Designing a minibinder against a bacterial glutaredoxin

A methionine on a surface loop was the most distinctive residue of this site on a bacterial glutaredoxin. Its flexible, nonpolar side chain lay between a helix rich in charged residues and loops bearing serine and threonine.

Target sequence: MNAKVIVYSTPSCPWCKRAKDYFKTNGIPFKDFDVSKDKAKAEEMVKKSGQMGVPVITIGSQVIVGFDKSKIDNLLGIH

Starting binder, a helical protein of 81 residues: QDEIEQILIDALVKEGDDSFEVMEELWAALKRARAAGKSSRGEIIRAFRRARRRMKRRYRDDPEMQRIIDAAVDDLERRLQ

A model of the two together, with the target as the first chain:
């Protein structure tokens, strides 16, 4: 059973694209919210992360600022 | 509830993706000012103006970014009065 993965992103963010491509390549389902168009999700991102920078990735209850592959791999059990 | 942070989030969504890097810098300027004990609207506006100058130097050869920076800061100043 996989933890839910959420990505807070913008369309032009290079690291957001890298993160989403990584999840796609590894068959990891995720939800993607464009915070440049969705105020409620931008507020949610800032509340969870304390910052306006993207990407912000959540895996279950864990909040990851930026595309921290090592931490993501550990939380998802990818070794 | 943080009214100034809410103003920044509203501005982000209004300006869209093209302005995201600018809004991130203005957010950092707000946090830096508050960490230094500066919390009045006038002090925050001055912090945004300093960030404007910094960003305009960084993007001096990018006319589109120049317009985005000026529009974002002008809009924030109007909202803050």
């Amino acid at each position: 059973m996989n933890a839910k993965v959420i990505v807070y992103s913008t369309p032009s963010c290079p690291w957001c694209k890298r993160a989403k491509d990584y999840f796609k390549t590894n068959g990891i389902p995720f939800k993607d919210f464009d915070v440049s168009k969705d105020k409620a999700k931008a507020e949610e991102m800032v509340k969870k992360s304390g910052q306006m920078g993207v990407p912000v990735i959540t895996i279950g209850s864990q909040v990851i600022v930026g595309f921290d592959k090592s931490k993501i791999d550990n939380l998802l059990g990818i070794h | 509830q943080d009214e100034i942070e809410q103003i920044l989030i509203d501005a982000l969504v209004k300006e869209g993706d093209d302005s995201f890097e600018v809004m991130e810098e203005l957010w950092a300027a707000l946090k830096r000012a508050r960490a230094a004990g500066k919390s009045s609207r006038g002090e925050i506006i001055r912090a945004f103006r300093r960030a404007r100058r910094r960003m305009k130097r960084r993007y001096r050869d990018d006319p589109e970014m120049q317009r985005i920076i000026d529009a974002a800061v002008d809009d924030l100043e109007r909202r803050l009065q």

At the start, the binder's first helix lay along the target's Lys39, Glu43 and Val46, while binder residues Leu12, Phe20 and Trp27 gathered around the methionine, Met52. All structures and binding outcomes here were predicted by computer, and none was measured.

1. The replacement Q1L, at the binder's N-terminus, scored above the starting design. Gln1 had made no lasting contact, whereas Leu1 rested against the target's Glu43 and Lys47. Charged side chains have nonpolar stems, and leucine probably profited from covering them. Leu1 was carried forward.

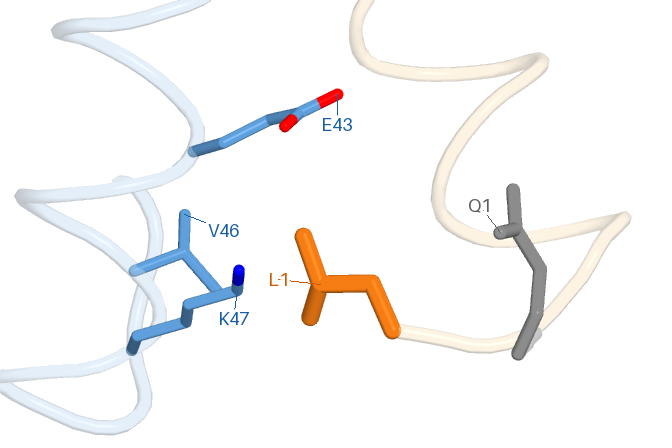
Q1L near target Glu43, Val46 and Lys47, with the old binder laid onto the new pose, the old side chain in gray, the new in orange and target residues in blue. The close-ups each come from a single predicted structure, whose polar contacts are dashed; only those that persist from model to model count as bonds in the text.

2. A variant combining I9V, D10S and E24L ranked lower than the best design so far. In the first helix, Val9 touched target Ala42 instead of Lys39, and Ser10 offered Lys39 a hydrogen bond where Asp10 had formed a salt bridge. In the second, position 24 shifted from target Gly53 to Met52. Losing the charge pair may have hurt, but no replacement was tested alone.

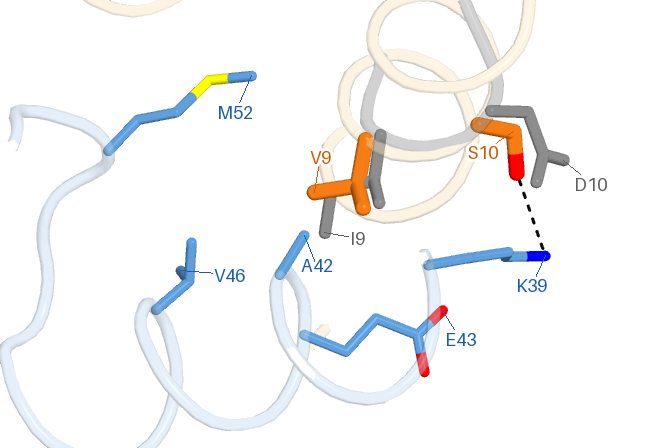
I9V and D10S beside target Lys39, Ala42 and Glu43.

3. With L1K, D17L and F20Q, the binder was far less likely to bind, by the model, and could not be placed reliably. In its second helix, Asp17 had hydrogen-bonded to target Thr10 and Ser12, and Phe20 had covered a patch including Met52 and Val54. Leucine's side chain cannot form such bonds and glutamine is a polar substitute for a ring, so either could have contributed, as could the loss of Leu1.

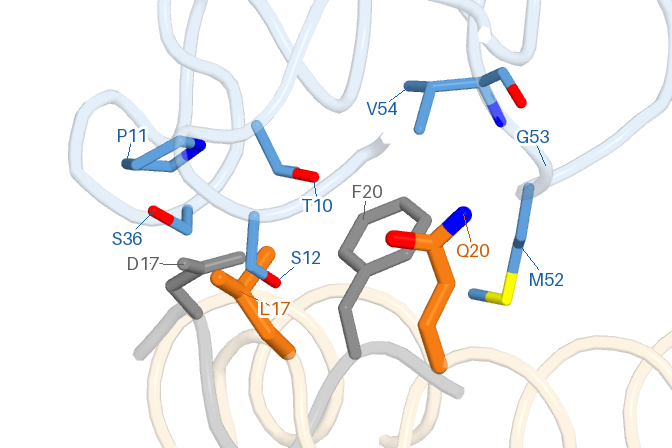
D17L and F20Q with target Thr10, Ser12, Met52 and Val54.

4. W27F, in the second helix, left predicted affinity about the same. Phe27 kept tryptophan's contacts with target Val46 and Met52 and added Gln51, suggesting that the smaller ring was enough. The best design so far retained Trp27.

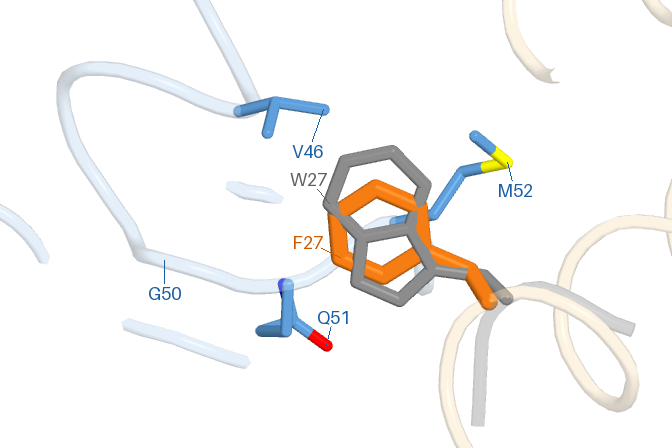
W27F beside target Val46, Gln51 and Met52.

5. The L1N variant scored below the best design so far. Asn1 had no steady partner where leucine had met target Glu43 and Lys47. Like the original glutamine, it was probably too polar to settle on their stems.

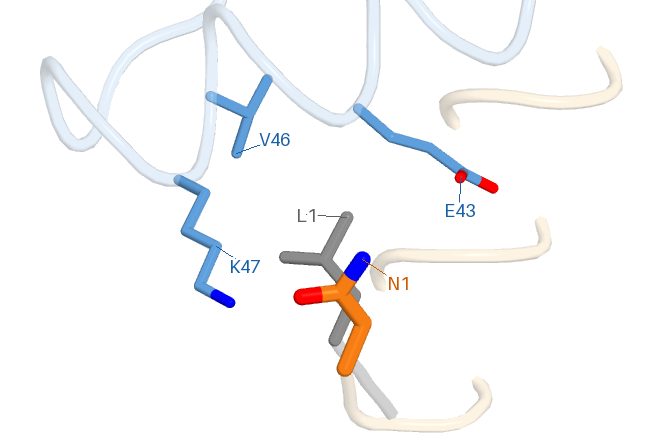
L1N near target Glu43, Val46 and Lys47.

6. L1V ranked lower as well. Val1 still touched target Lys47 but not Glu43. Nonpolar character alone seemed insufficient, and the terminus apparently needed leucine's reach too.

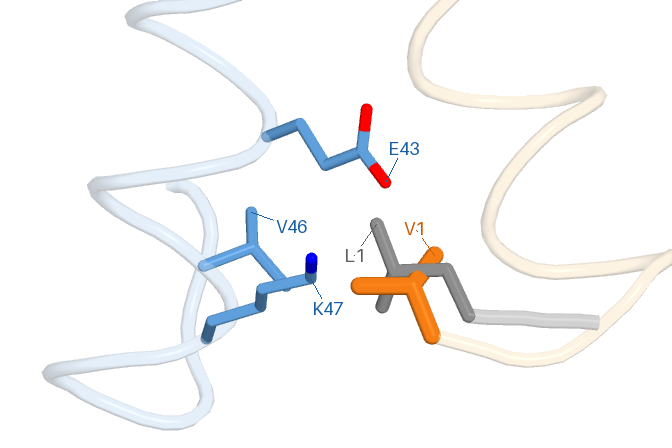
L1V with target Glu43, Val46 and Lys47.

7. After V13N, in the first helix, predicted affinity was far lower. Val13 had leaned on target Lys37 and Lys39. Asn13 kept the Lys39 contact and hydrogen-bonded to the backbone of target Val35 and Ser36. A polar group must shed water to enter an interface, and the new bonds may not have repaid that cost.

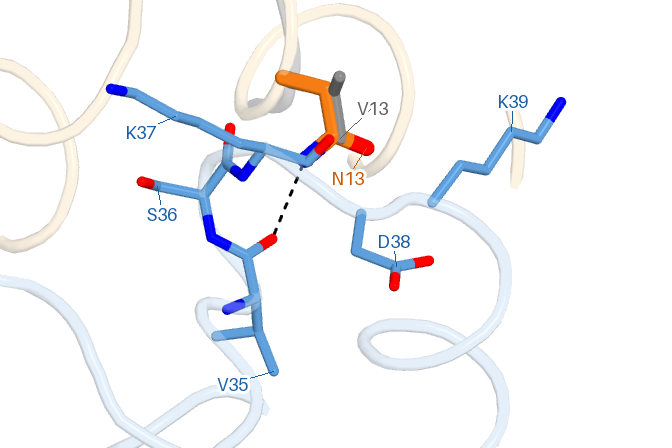
V13N beside the target stretch from Val35 to Lys39.

8. Together, L12D, V13Q and W27Y scored far below the best design so far, and no trustworthy complex emerged. Binder Leu12 had only grazed the target around Val35 and Met52, Val13 had met Lys37 and Lys39, and Trp27 had covered Val46 and Met52. Adding charge and polarity across this nonpolar face was a plausible cause, though the individual effects were not separated.

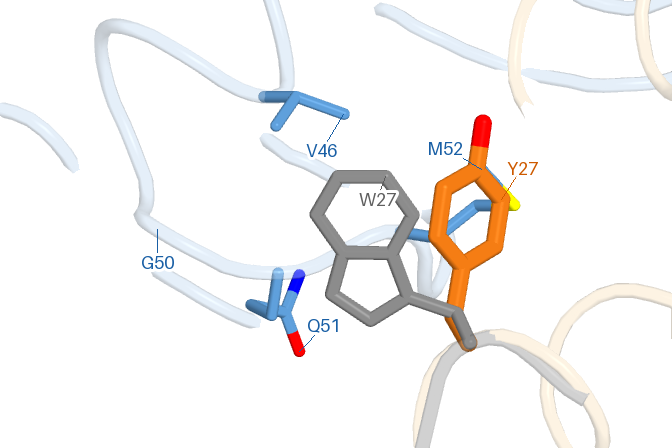
W27Y near target Val46 and Met52, with the variant laid onto the earlier design's pose.

9. The variant carrying L12Y, E15F and W27F ranked lower. Tyr12 pressed against target Val35, Ser36 and Met52, Phe15 found no steady partner, and Phe27 behaved as before. Meanwhile, binder Phe20 lost target Thr10 and Val35, and Val13 lost target Lys37. Since W27F alone had been neutral, the bulky tyrosine may have displaced its neighbors, although a role for E15F was not excluded.

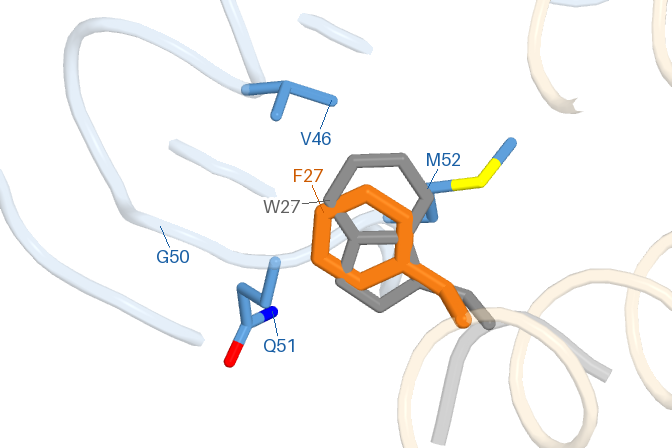
W27F with target Val46, Gly50, Gln51 and Met52.

10. Predicted affinity was higher with F20M. Met20 kept the ring's contacts with target Thr10, Met52, Gly53 and Val54, giving up Val35. Elsewhere, binder Ile9 reached target Met52, Leu12 met target Ser36, and Trp27 hydrogen-bonded to the target backbone at Gly50. A flexible side chain perhaps let both helices seat better. Met20 was kept.

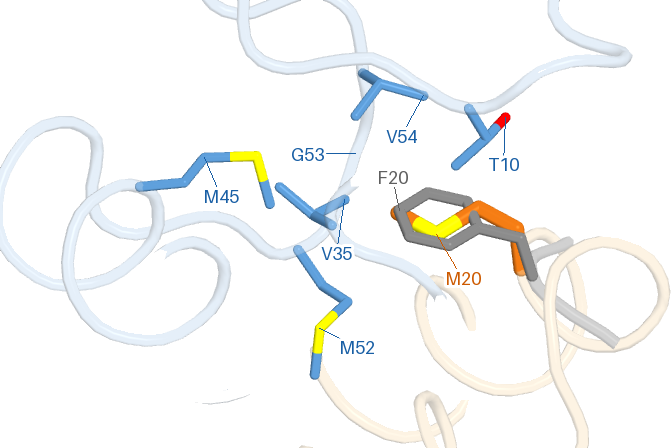
F20M among target Thr10, Met52, Gly53 and Val54.

11. E24A, W27F and E64K jointly scored above the best design so far. Ala24 only brushed target Gly53, where glutamate had rested. Phe27 stayed on target Val46, Gln51 and Met52 without the bond to Gly50, and position 64, in the fourth helix, remained out of steady contact. Binder Leu1 and Ile9 gained target Val46, and Leu8 gained target Met52. Smaller side chains may have allowed a closer fit, but the credit belonged to the group, and all three were carried forward.

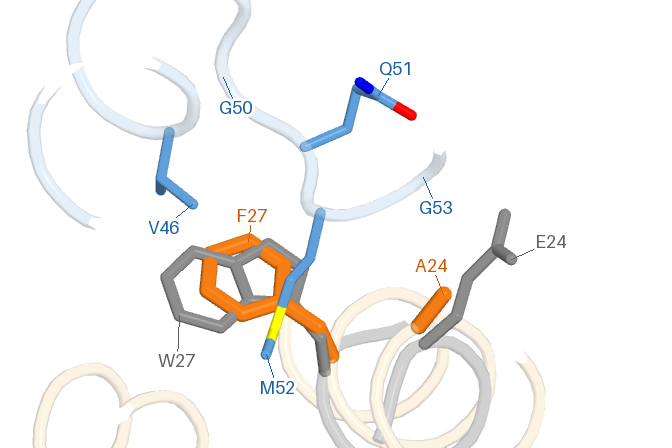
W27F and E24A near target Val46, Met52 and Gly53.

12. A11V, E15F and E21A made the design more likely to bind, by the model. None of these positions touched the target steadily before or after. Binder Asp17 gained a backbone hydrogen bond to target Ser36, while some first-helix packing was lost, so the contacts did not readily explain the gain. All three replacements were kept.

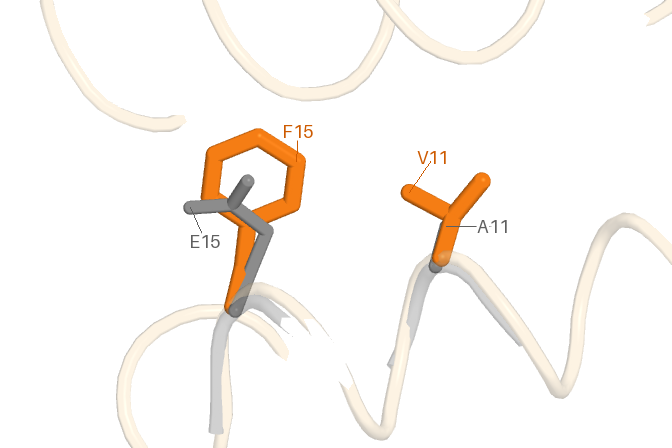
A11V and E15F, with no target residue close enough to be drawn.

13. I9F ranked far lower than the best design so far. Phe9 retained isoleucine's contacts with target Lys39, Ala42 and Glu43 and extended to Val46 and Met52, but binder Met20 lost target Val54. The ring may have acted as a wedge, touching more of the target while spoiling the overall fit.

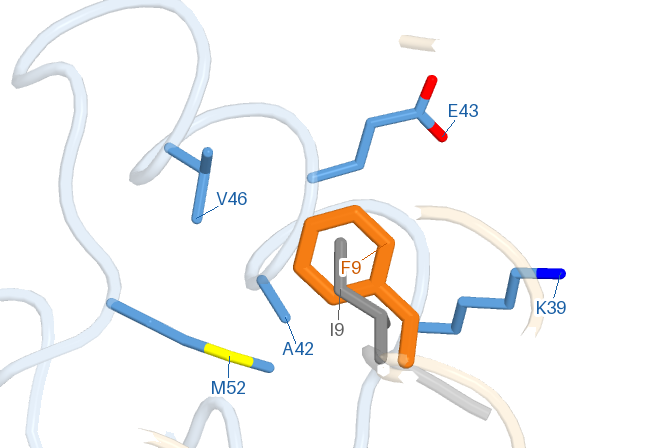
I9F beside target Lys39, Ala42, Glu43, Val46 and Met52.

14. A variant with L1M, Q6E and V13M scored about level with the best design so far and was not adopted. Met1 held target Glu43 and Val46 but not Lys47, and Met13 spread from target Lys39 back to Ser36. Glu6 put a negative charge near target Glu43, which Gln6 had merely skimmed. Added packing and repulsion may have cancelled out.

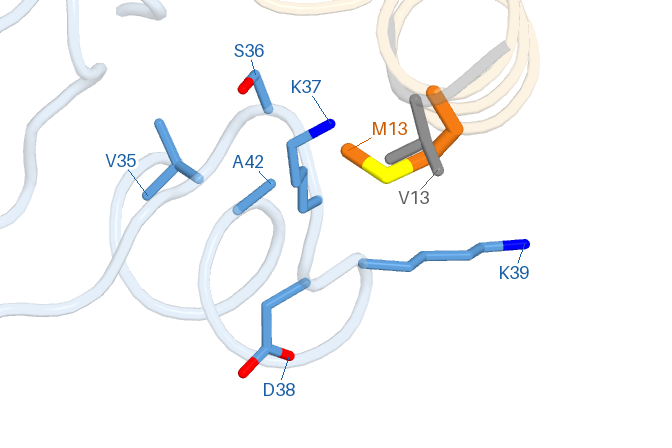
V13M alongside target Ser36, Lys37, Asp38 and Lys39.

15. With L1S, Q6N and M23E, predicted affinity was lower. Ser1 gave up leucine's contacts with target Glu43, Val46 and Lys47, while Asn6 stayed marginal. Glu23 lay against target Met52, which binder Met23 had hardly reached. The result agreed with earlier polar residues at position 1, though a charge beside Met52 may also have been costly.

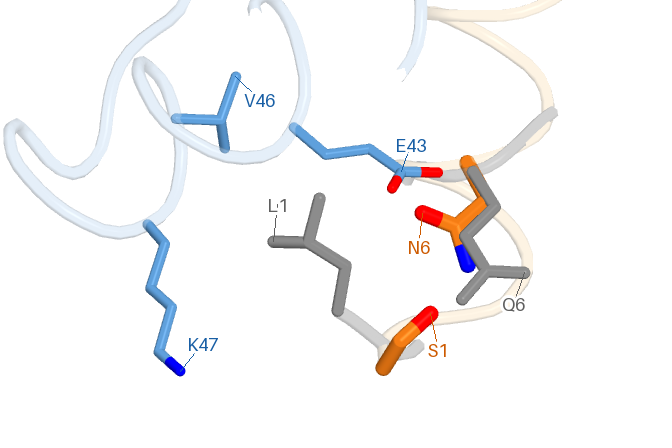
L1S and Q6N near target Glu43, Val46 and Lys47.

16. The combination of L1F, I9V and L12E was far less likely to bind, by the model, and yielded no dependable arrangement on the target. Binder Leu1 and Ile9 had lined the target helix, and Leu12 had rested on target Ser36 and Met52. As in variant 8, an acid at position 12 was a reasonable suspect, but it was never tested alone.

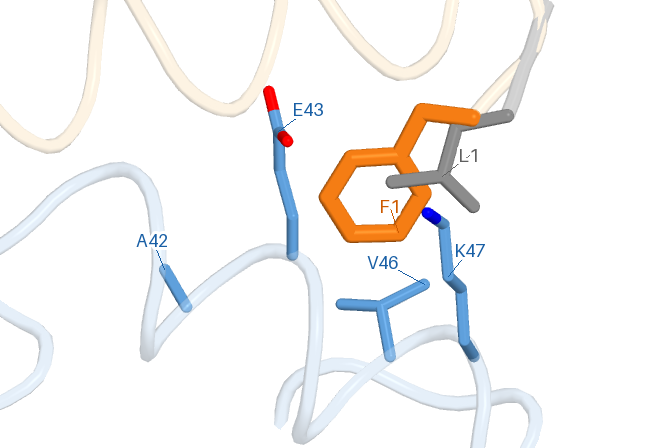
L1F near target Glu43, Val46 and Lys47, with the variant laid onto the earlier design's pose.

The best design overall was variant 12, which ranked far higher than the start and had a confidently predicted interface. It carried Q1L, A11V, E15F, F20M, E21A, E24A, W27F and E64K.

Final sequence: LDEIEQILIDVLVKFGDDSMAVMAELFAALKRARAAGKSSRGEIIRAFRRARRRMKRRYRDDPKMQRIIDAAVDDLERRLQ

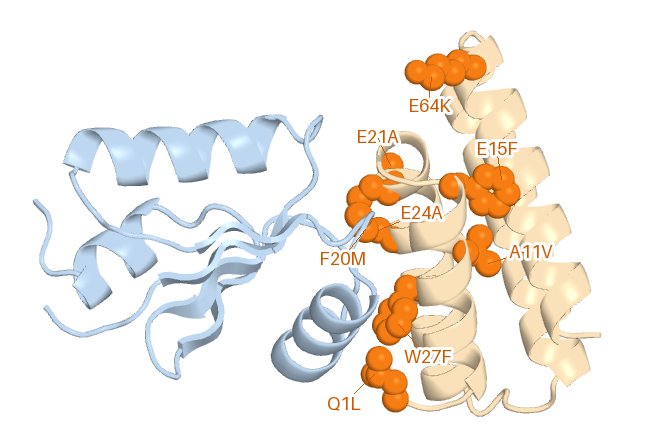
The final complex, with the target in pale blue, the binder in pale orange and side chains that differ from the start as orange spheres.

The predictions favored a binder with well-sized nonpolar side chains. Along the target helix, they preferred leucine at binder position 1 to valine or an amide, isoleucine at 9 to phenylalanine, and valine at 13 to asparagine. Around target Met52, they favored a flexible methionine at 20, accompanied by Leu12 and either phenylalanine or tryptophan at 27. Polar contacts, never tested singly, completed the interface: binder Asp10 with target Lys39, binder Asp17 with target Thr10, Ser12 and Ser36, and binder Lys31 with the backbone of target Gly50. The predictions argued against polar residues at 1 and 13 and a bulky ring at 9. Less certainly, because the evidence came from combined replacements, they disfavored an acid or tyrosine at 12 and the loss of either Asp10 or Asp17.